Substitutions in a nanobody modelled against acyl carrier protein

Target, a bacterial acyl carrier protein: MIFEKVREILAKELNIPADEITMDSNFSDDLGIDSLDLVQLVMELEEAFDITIDDAESIKTVKDAVNYVEAKTA

Starting nanobody (both chains are numbered sequentially): EVQLVESGGGLVQPGGSLRLSCAASGFTSEDSADSWVRQAPGKGLEWVSYIRIRTGSTNYADSVKGRFTISRDNSKNTLYLQMNSLRAEDTASYYCARLPGFFSGEDVWGQGTLVTVSS

Predicted structure:
Amino acid sequence: MIFEKVREILAKELNIPADEITMDSNFSDDLGIDSLDLVQLVMELEEAFDITIDDAESIKTVKDAVNYVEAKTA
Amino acid sequence: EVQLVESGGGLVQPGGSLRLSCAASGFTSEDSADSWVRQAPGKGLEWVSYIRIRTGSTNYADSVKGRFTISRDNSKNTLYLQMNSLRAEDTASYYCARLPGFFSGEDVWGQGTLVTVSS
């Protein structure tokens, strides 16, 4: 399940409870991710799912990340 | 331990070009990425670009896409940022950083090199 895997990566990386992360969570506003944290998240997603993300700035919410991974792994 | 040293900053006119270098020493993990981050005067940090060491995949912030090119010379363990069509808003201190993968160690940062774009 892509969402569950993304949520686990975020919880571990940010050291927050996975239950506090939803599809609607905004990386900046809700999870406190700055530009550098976002780059690290994008890198972790690329590694975890063996994909290339070429539009990192389009990823602003957990839903954006999940949708991007789904589109690349189809 | 990895150490990063930036060079290549300076004063350049709008529309000009500049190439930044970041020399790394120490062991390089294939699971890491090299990146450029900048900080304009009085502003927060802004990610610019990264290159994955293992795959060579690159990514760019929309603000620099098409103008900046990140590359890496593995034989010299050196990261480059080619900056073309420079604008006044590109004025910033540019830092290179070795960003580890999810299970790697801590981030490594250089001291920064100043790029000023002014007529």

All structures and effects on binding described here are computed predictions, not measurements.

1. The predicted effect of Y50F with G101N on binding is positive. In the binder's CDR2, Tyr50 packs against target Val39 and Val42 and hydrogen-bonds to Glu46. Phe50 gives up that bond and rests on Val39 and Ala56, a nonpolar patch that plausibly suits a plain ring. In CDR3, Asn101 only grazes the target, as the glycine did. Neither substitution is tested alone, and the pair becomes the incumbent.

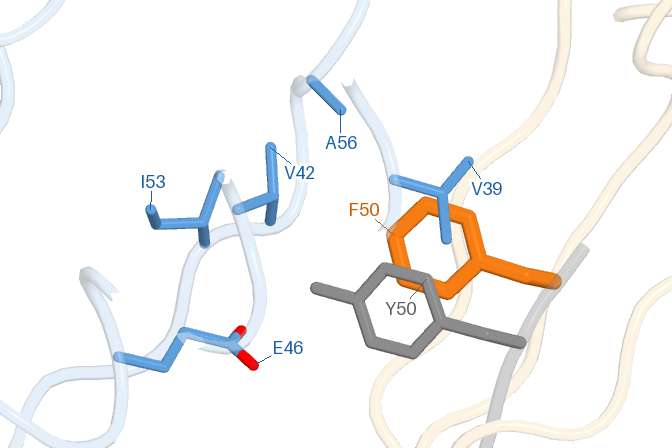
Y50F beside target Val39, Val42, Glu46 and Ala56, with the old side chain gray, the new one orange and target residues blue. Only one of the repeated predictions is pictured each time, with dashes for its possible hydrogen bonds; only those that persist from model to model count as bonds in the text.

2. L99I: no predicted change in binding. The binder's Leu99, in CDR3, lies against target Val39, and isoleucine keeps that contact while also reaching Met43. The two isomers are similarly hydrophobic, and the added contact brings no evident benefit. The incumbent stands.

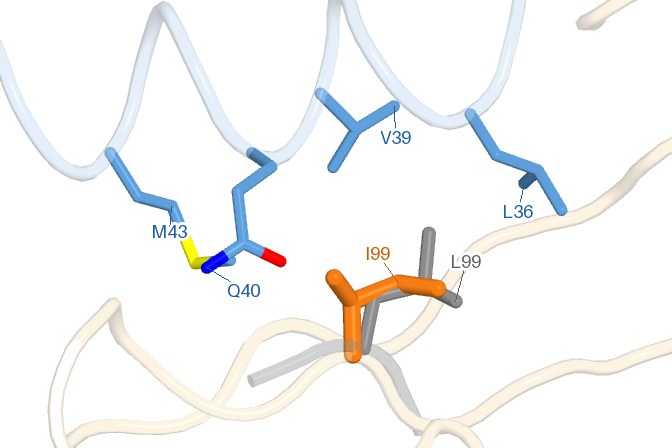
L99I with target Leu36, Val39, Gln40 and Met43.

3. Binding, given L99I and F102L, is expected to stay level. Binder Ile99 touches target Val39, Gln40 and Met43. Further along CDR3, Phe102 packs against target Glu13, Gln40 and Leu41, whereas the smaller leucine makes only glancing contact. Since L99I alone is neutral, the ring's packing appears to contribute little. Neither substitution is kept.

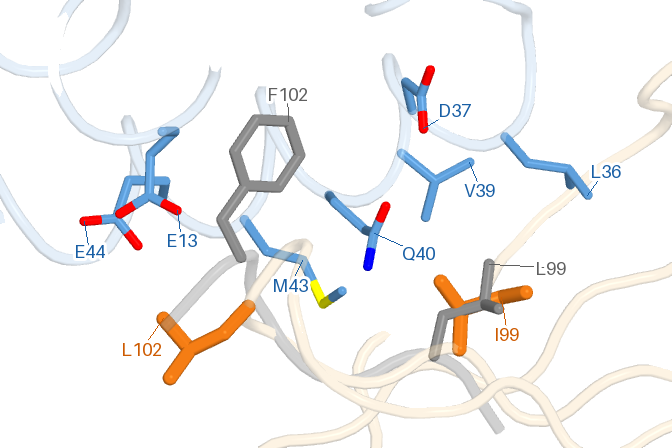
L99I and F102L near target Glu13, Val39, Gln40, Met43 and Glu44.

4. If R52I and F102H are made together, predicted binding goes up. Arg52 in the binder's CDR2 forms salt bridges with target Glu46 and Glu47; isoleucine forfeits both but packs against Met43 and Glu46. Binder Thr55 and Ser57 now hydrogen-bond to that Glu46, perhaps compensating for the lost charge. His102 exchanges the phenylalanine's packing for a backbone hydrogen bond with target Gln40. The credit cannot be divided, and both substitutions enter the incumbent.

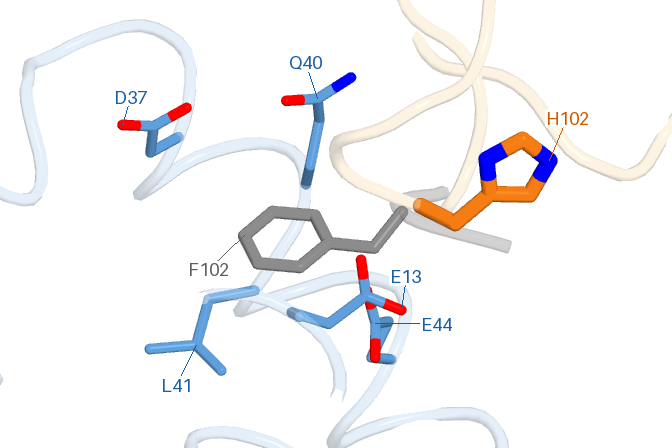
F102H among target Glu13, Asp37, Gln40, Leu41 and Glu44.

5. Modelled binding by the I52R, F103G variant trails that of the incumbent. Binder Arg52 recovers its salt bridge with target Glu46, but the hydrogen bonds from binder Thr55 and Ser57 to that residue disappear. In CDR3, Gly103 abandons the phenylalanine's broad contact with target Glu13, Leu14, Ile33, Asp37, Gln40 and Leu41. Either loss could be responsible, and the pair is dropped.

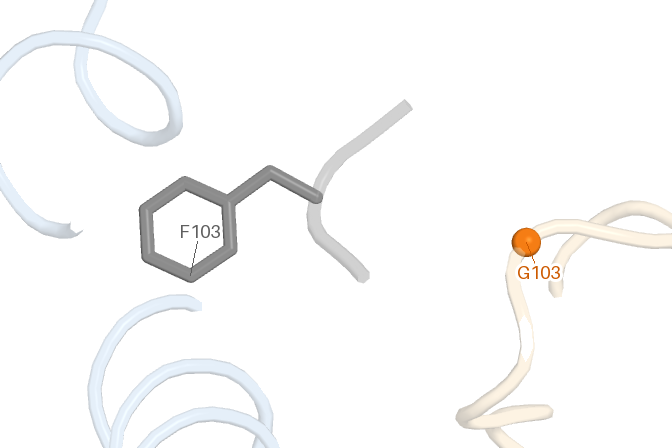
F103G, with the old binder laid onto the new pose and no target residue close enough to draw.

6. The effect of I52H with R54Y on predicted binding is strongly negative. The variant has no reliably placed complex, so its contacts cannot be read. In the incumbent, binder Ile52 packs against target Met43 and Glu46, while Arg54 has no steady partner. A polar ring may fit poorly at 52, and losing arginine may weaken attraction to an acidic target, but both ideas are conjecture. The incumbent remains.

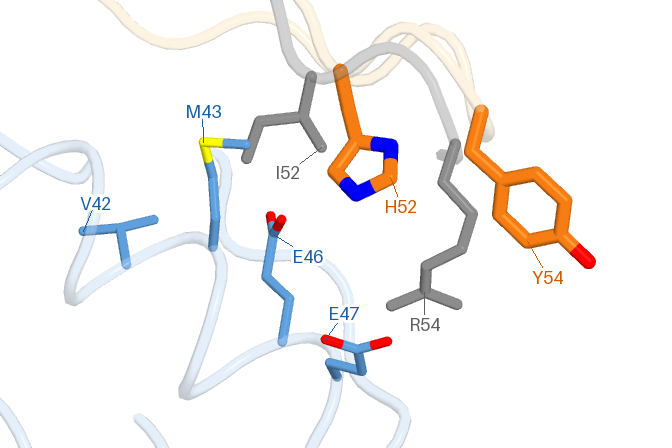
I52H and R54Y with target Val42, Met43, Glu46 and Glu47.

7. T55V with H102Y: a worse binder, by prediction. The binder's Thr55, in CDR2, hydrogen-bonds to target Glu46 and packs against target Thr52. Valine has much the same shape but no hydroxyl, and it merely brushes Glu46. Tyr102 preserves the backbone hydrogen bond to target Gln40. The missing hydroxyl is the more visible loss, although the tyrosine may also cost something. Both are discarded.

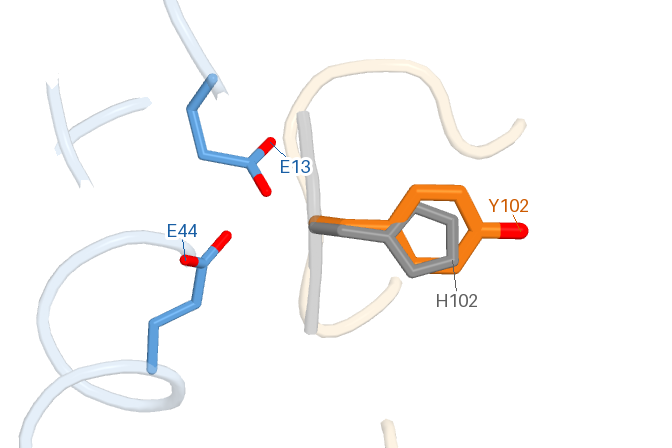
H102Y near target Glu13 and Glu44.

8. Given L99E and F103G, computed binding rises. Binder Leu99 packs against target Leu36 and Val39; glutamate touches Leu36, Gln40 and Met43, with no salt bridge to explain its acceptance. Gly103 again surrenders the large ring's contacts, but this time binder His102 gains backbone and side-chain hydrogen bonds to target Glu44. A more flexible CDR3 may be settling differently. Both substitutions are carried forward, and the result suggests that I52R was a liability in round 5.

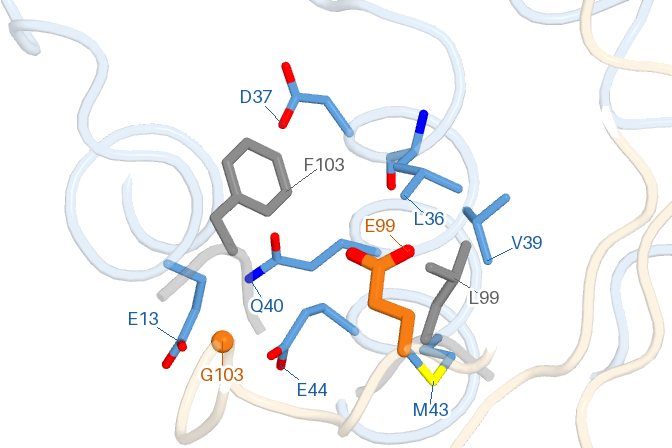
F103G and L99E with target Leu36, Val39, Gln40, Met43 and Glu44.

9. With N101L and H102L in the binder, predicted binding goes down. Asn101 packs against target Met43 and hydrogen-bonds to Glu47, whereas Leu101 lies on Met43 and Glu44. His102 hydrogen-bonds to target Glu44 and Glu47, and Leu102 instead packs against Glu13, Leu14 and Gln40. Both binder positions thus lose their polar links to the acidic helix, a likely cost, though this round cannot say which matters. The incumbent is unchanged.

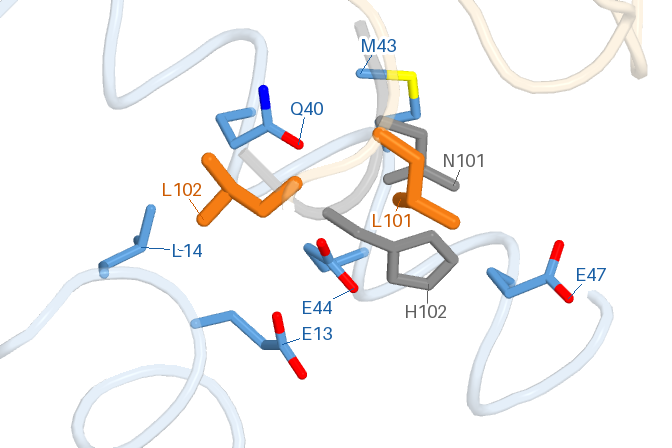
H102L and N101L near target Glu13, Leu14, Met43, Glu44 and Glu47.

10. The H102F variant falls behind the incumbent in predicted binding. Phenylalanine packs only against target Glu13, and the histidine's hydrogen bonds to Glu44 and Glu47 vanish. This single substitution isolates the value of binder His102 in the present loop: its ring nitrogens can engage carboxylates, which a hydrocarbon ring cannot do. Histidine stays.

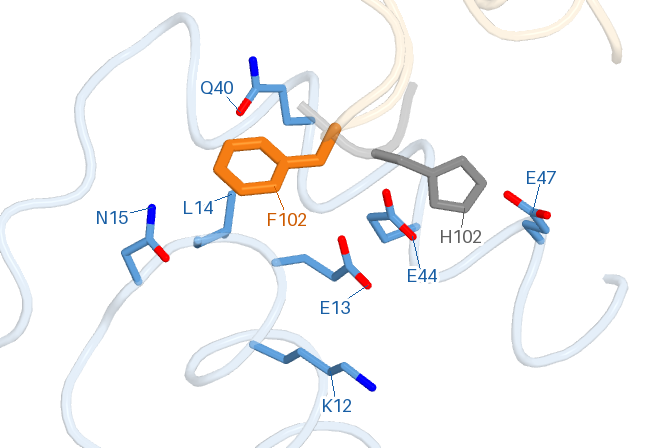
H102F with target Glu13, Gln40, Glu44 and Glu47.

11. The computed effect of F50T with I52V on binding is sharply negative. In the incumbent, binder Phe50 covers target Val39, Val42 and Ala56, and Ile52 covers Val42 and Met43. The variant yields no trustworthy arrangement of the two proteins. Shrinking both side chains probably leaves this hydrophobic surface underfilled, though their separate shares are unknown. The pair is rejected.

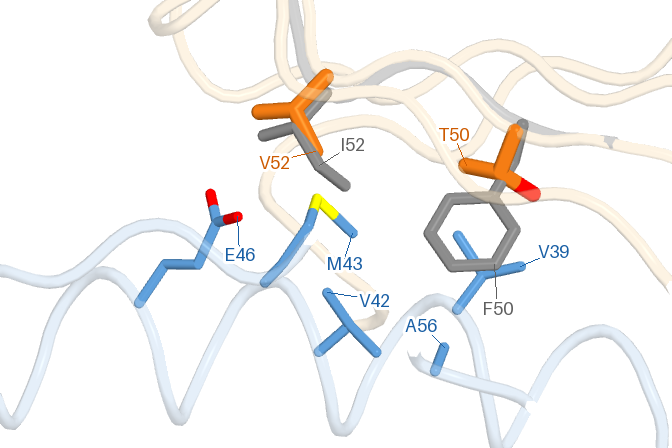
F50T and I52V, with the variant laid onto the earlier design's pose, beside target Val39, Val42, Met43 and Ala56.

12. N101L alone: a better predicted binder. Leucine gives up the asparagine's hydrogen bond to target Glu47 and packs along Met43, Glu44 and Glu47. Glutamate has methylene groups beneath its charge, and these may join the methionine in forming a nonpolar seat. Binder His102 loses its own bond to target Glu47 but keeps those to Glu44. Leu101 joins the incumbent, and the setback of round 9 now points to H102L.

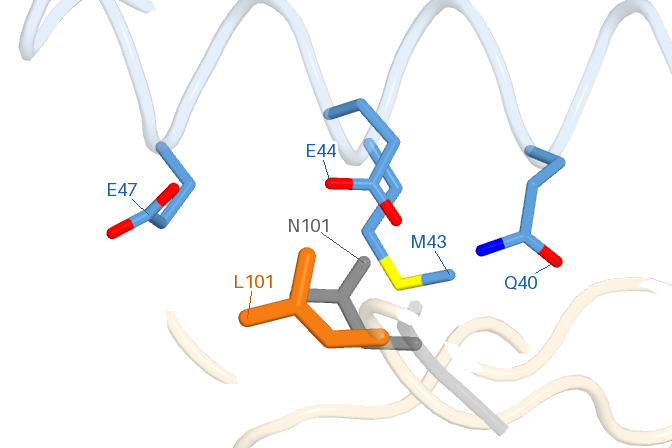
N101L against target Gln40, Met43, Glu44 and Glu47.

13. Binding, given D31N and S104D, drops in the prediction. Asp31 in the binder's CDR1 scarcely reaches target Met43, and asparagine finds no stable partner. In CDR3, Ser104 packs against target Gln40, a contact that aspartate loses. A new negative charge near an acidic surface may be unwelcome, but the contacts explain this result only weakly. Neither substitution is retained.

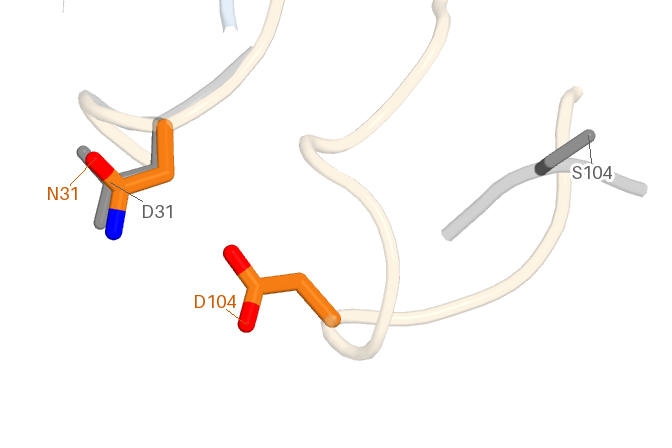
S104D and D31N, with the old binder laid onto the new pose and no target residue near enough to draw.

14. If I52A and L101Y are introduced, modelled binding goes down steeply. Alanine hardly reaches target Met43 and Glu46, on which binder Ile52 packs. Tyr101 retains only target Met43 of the leucine's three partners. The framework's Trp47 also loses contacts with target Ser35, Leu38 and Glu57, suggesting that poorer packing in the loops unsettles the wider interface. The incumbent holds.

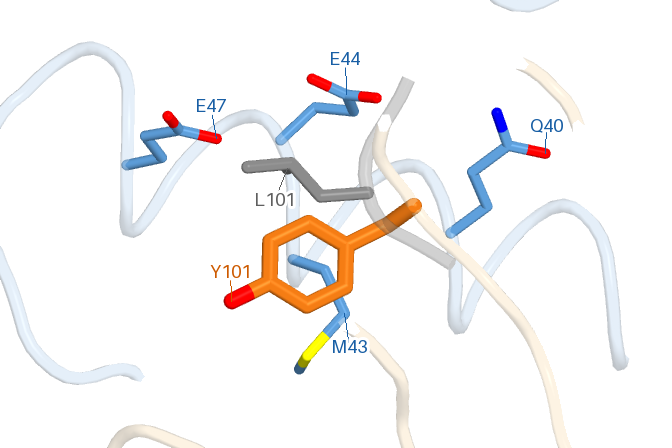
L101Y with target Gln40, Met43, Glu44 and Glu47.

15. Predicted binding by the S32Y, G103R variant surpasses that of the incumbent. Tyr32 in the binder's CDR1 only skims target Met43, as serine did. Where Gly103 makes little contact, arginine forms a salt bridge with target Asp37, hydrogen-bonds to the Glu13 backbone and packs against Gln40. Binder Arg54 also gains a salt bridge with target Asp50. Charge pairing by Arg103 is the likelier source of the gain, although it is not isolated. Both substitutions are adopted.

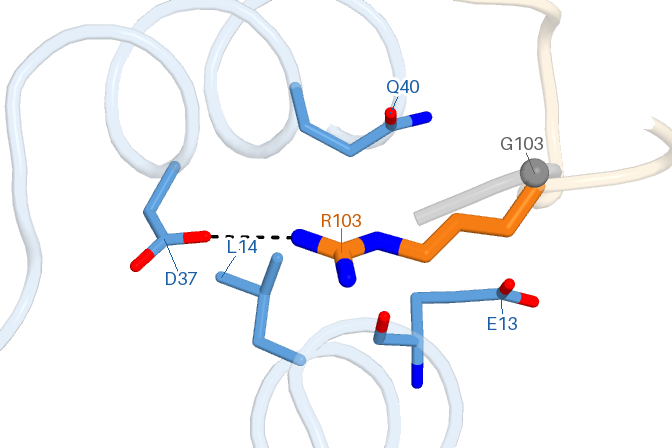
G103R among target Glu13, Leu14, Asp37 and Gln40.

16. The expected effect of I52F with T55M on binding is negative. Binder Phe52 keeps the isoleucine's contacts with target Met43 and Glu46 but loses Val42. Met55 packs against target Glu46 and Asp50 without replacing the threonine's hydrogen bond to Glu46. As in round 7, removal of that hydroxyl accompanies a decline, though the ring's fit may contribute. The pair is set aside.

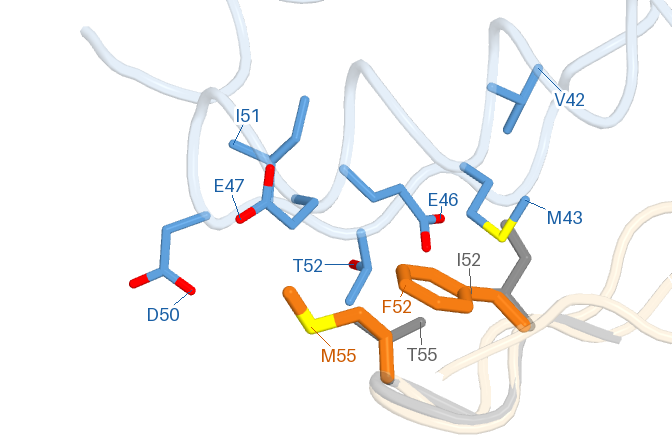
T55M and I52F near target Val42, Met43, Glu46, Asp50 and Thr52.

The best design is the incumbent from round 15, carrying S32Y, Y50F, R52I, L99E, G101L, F102H and F103R relative to the start. Its interface is modelled with confidence, and its predicted binding is far better than that of the starting nanobody.

Final sequence: EVQLVESGGGLVQPGGSLRLSCAASGFTSEDYADSWVRQAPGKGLEWVSFIIIRTGSTNYADSVKGRFTISRDNSKNTLYLQMNSLRAEDTASYYCAREPLHRSGEDVWGQGTLVTVSS

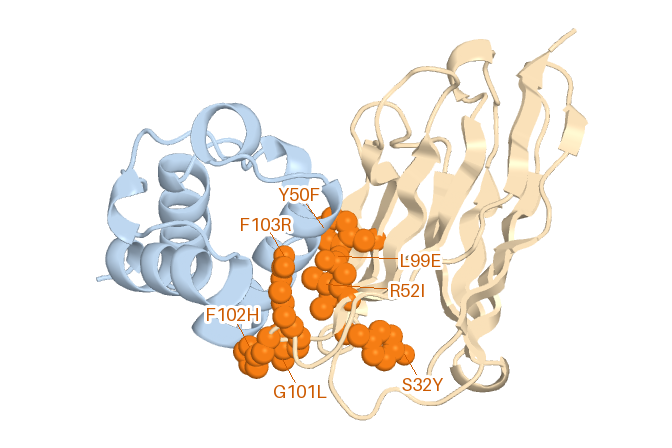
The final complex, with the target pale blue, the binder pale orange and side chains that differ from the start as orange spheres.

The predictions favor a binder that covers the target's hydrophobic Val39, Val42, Met43 and Ala56 with well-fitted nonpolar side chains: phenylalanine at binder position 50, isoleucine at 52 and leucine at 101. Framework Trp47 and Trp109 extend that cover to target Leu38 and Leu36. The surrounding acidic residues call for hydrogen-bond donors and positive charge. Binder Thr55 and Ser57 serve target Glu46, His102 serves Glu44, and Arg103, Arg54 and Lys65 pair with Asp37, Asp50 and Asp55 respectively. Binder position 99 accepts leucine, isoleucine or glutamate.

The predictions disfavor trading binder His102 for a hydrophobic residue. With less certainty, because the substitutions come in pairs, they also argue against removing the hydroxyl at 55, adding an acid at 104, or replacing Ile52 with anything smaller, aromatic or charged.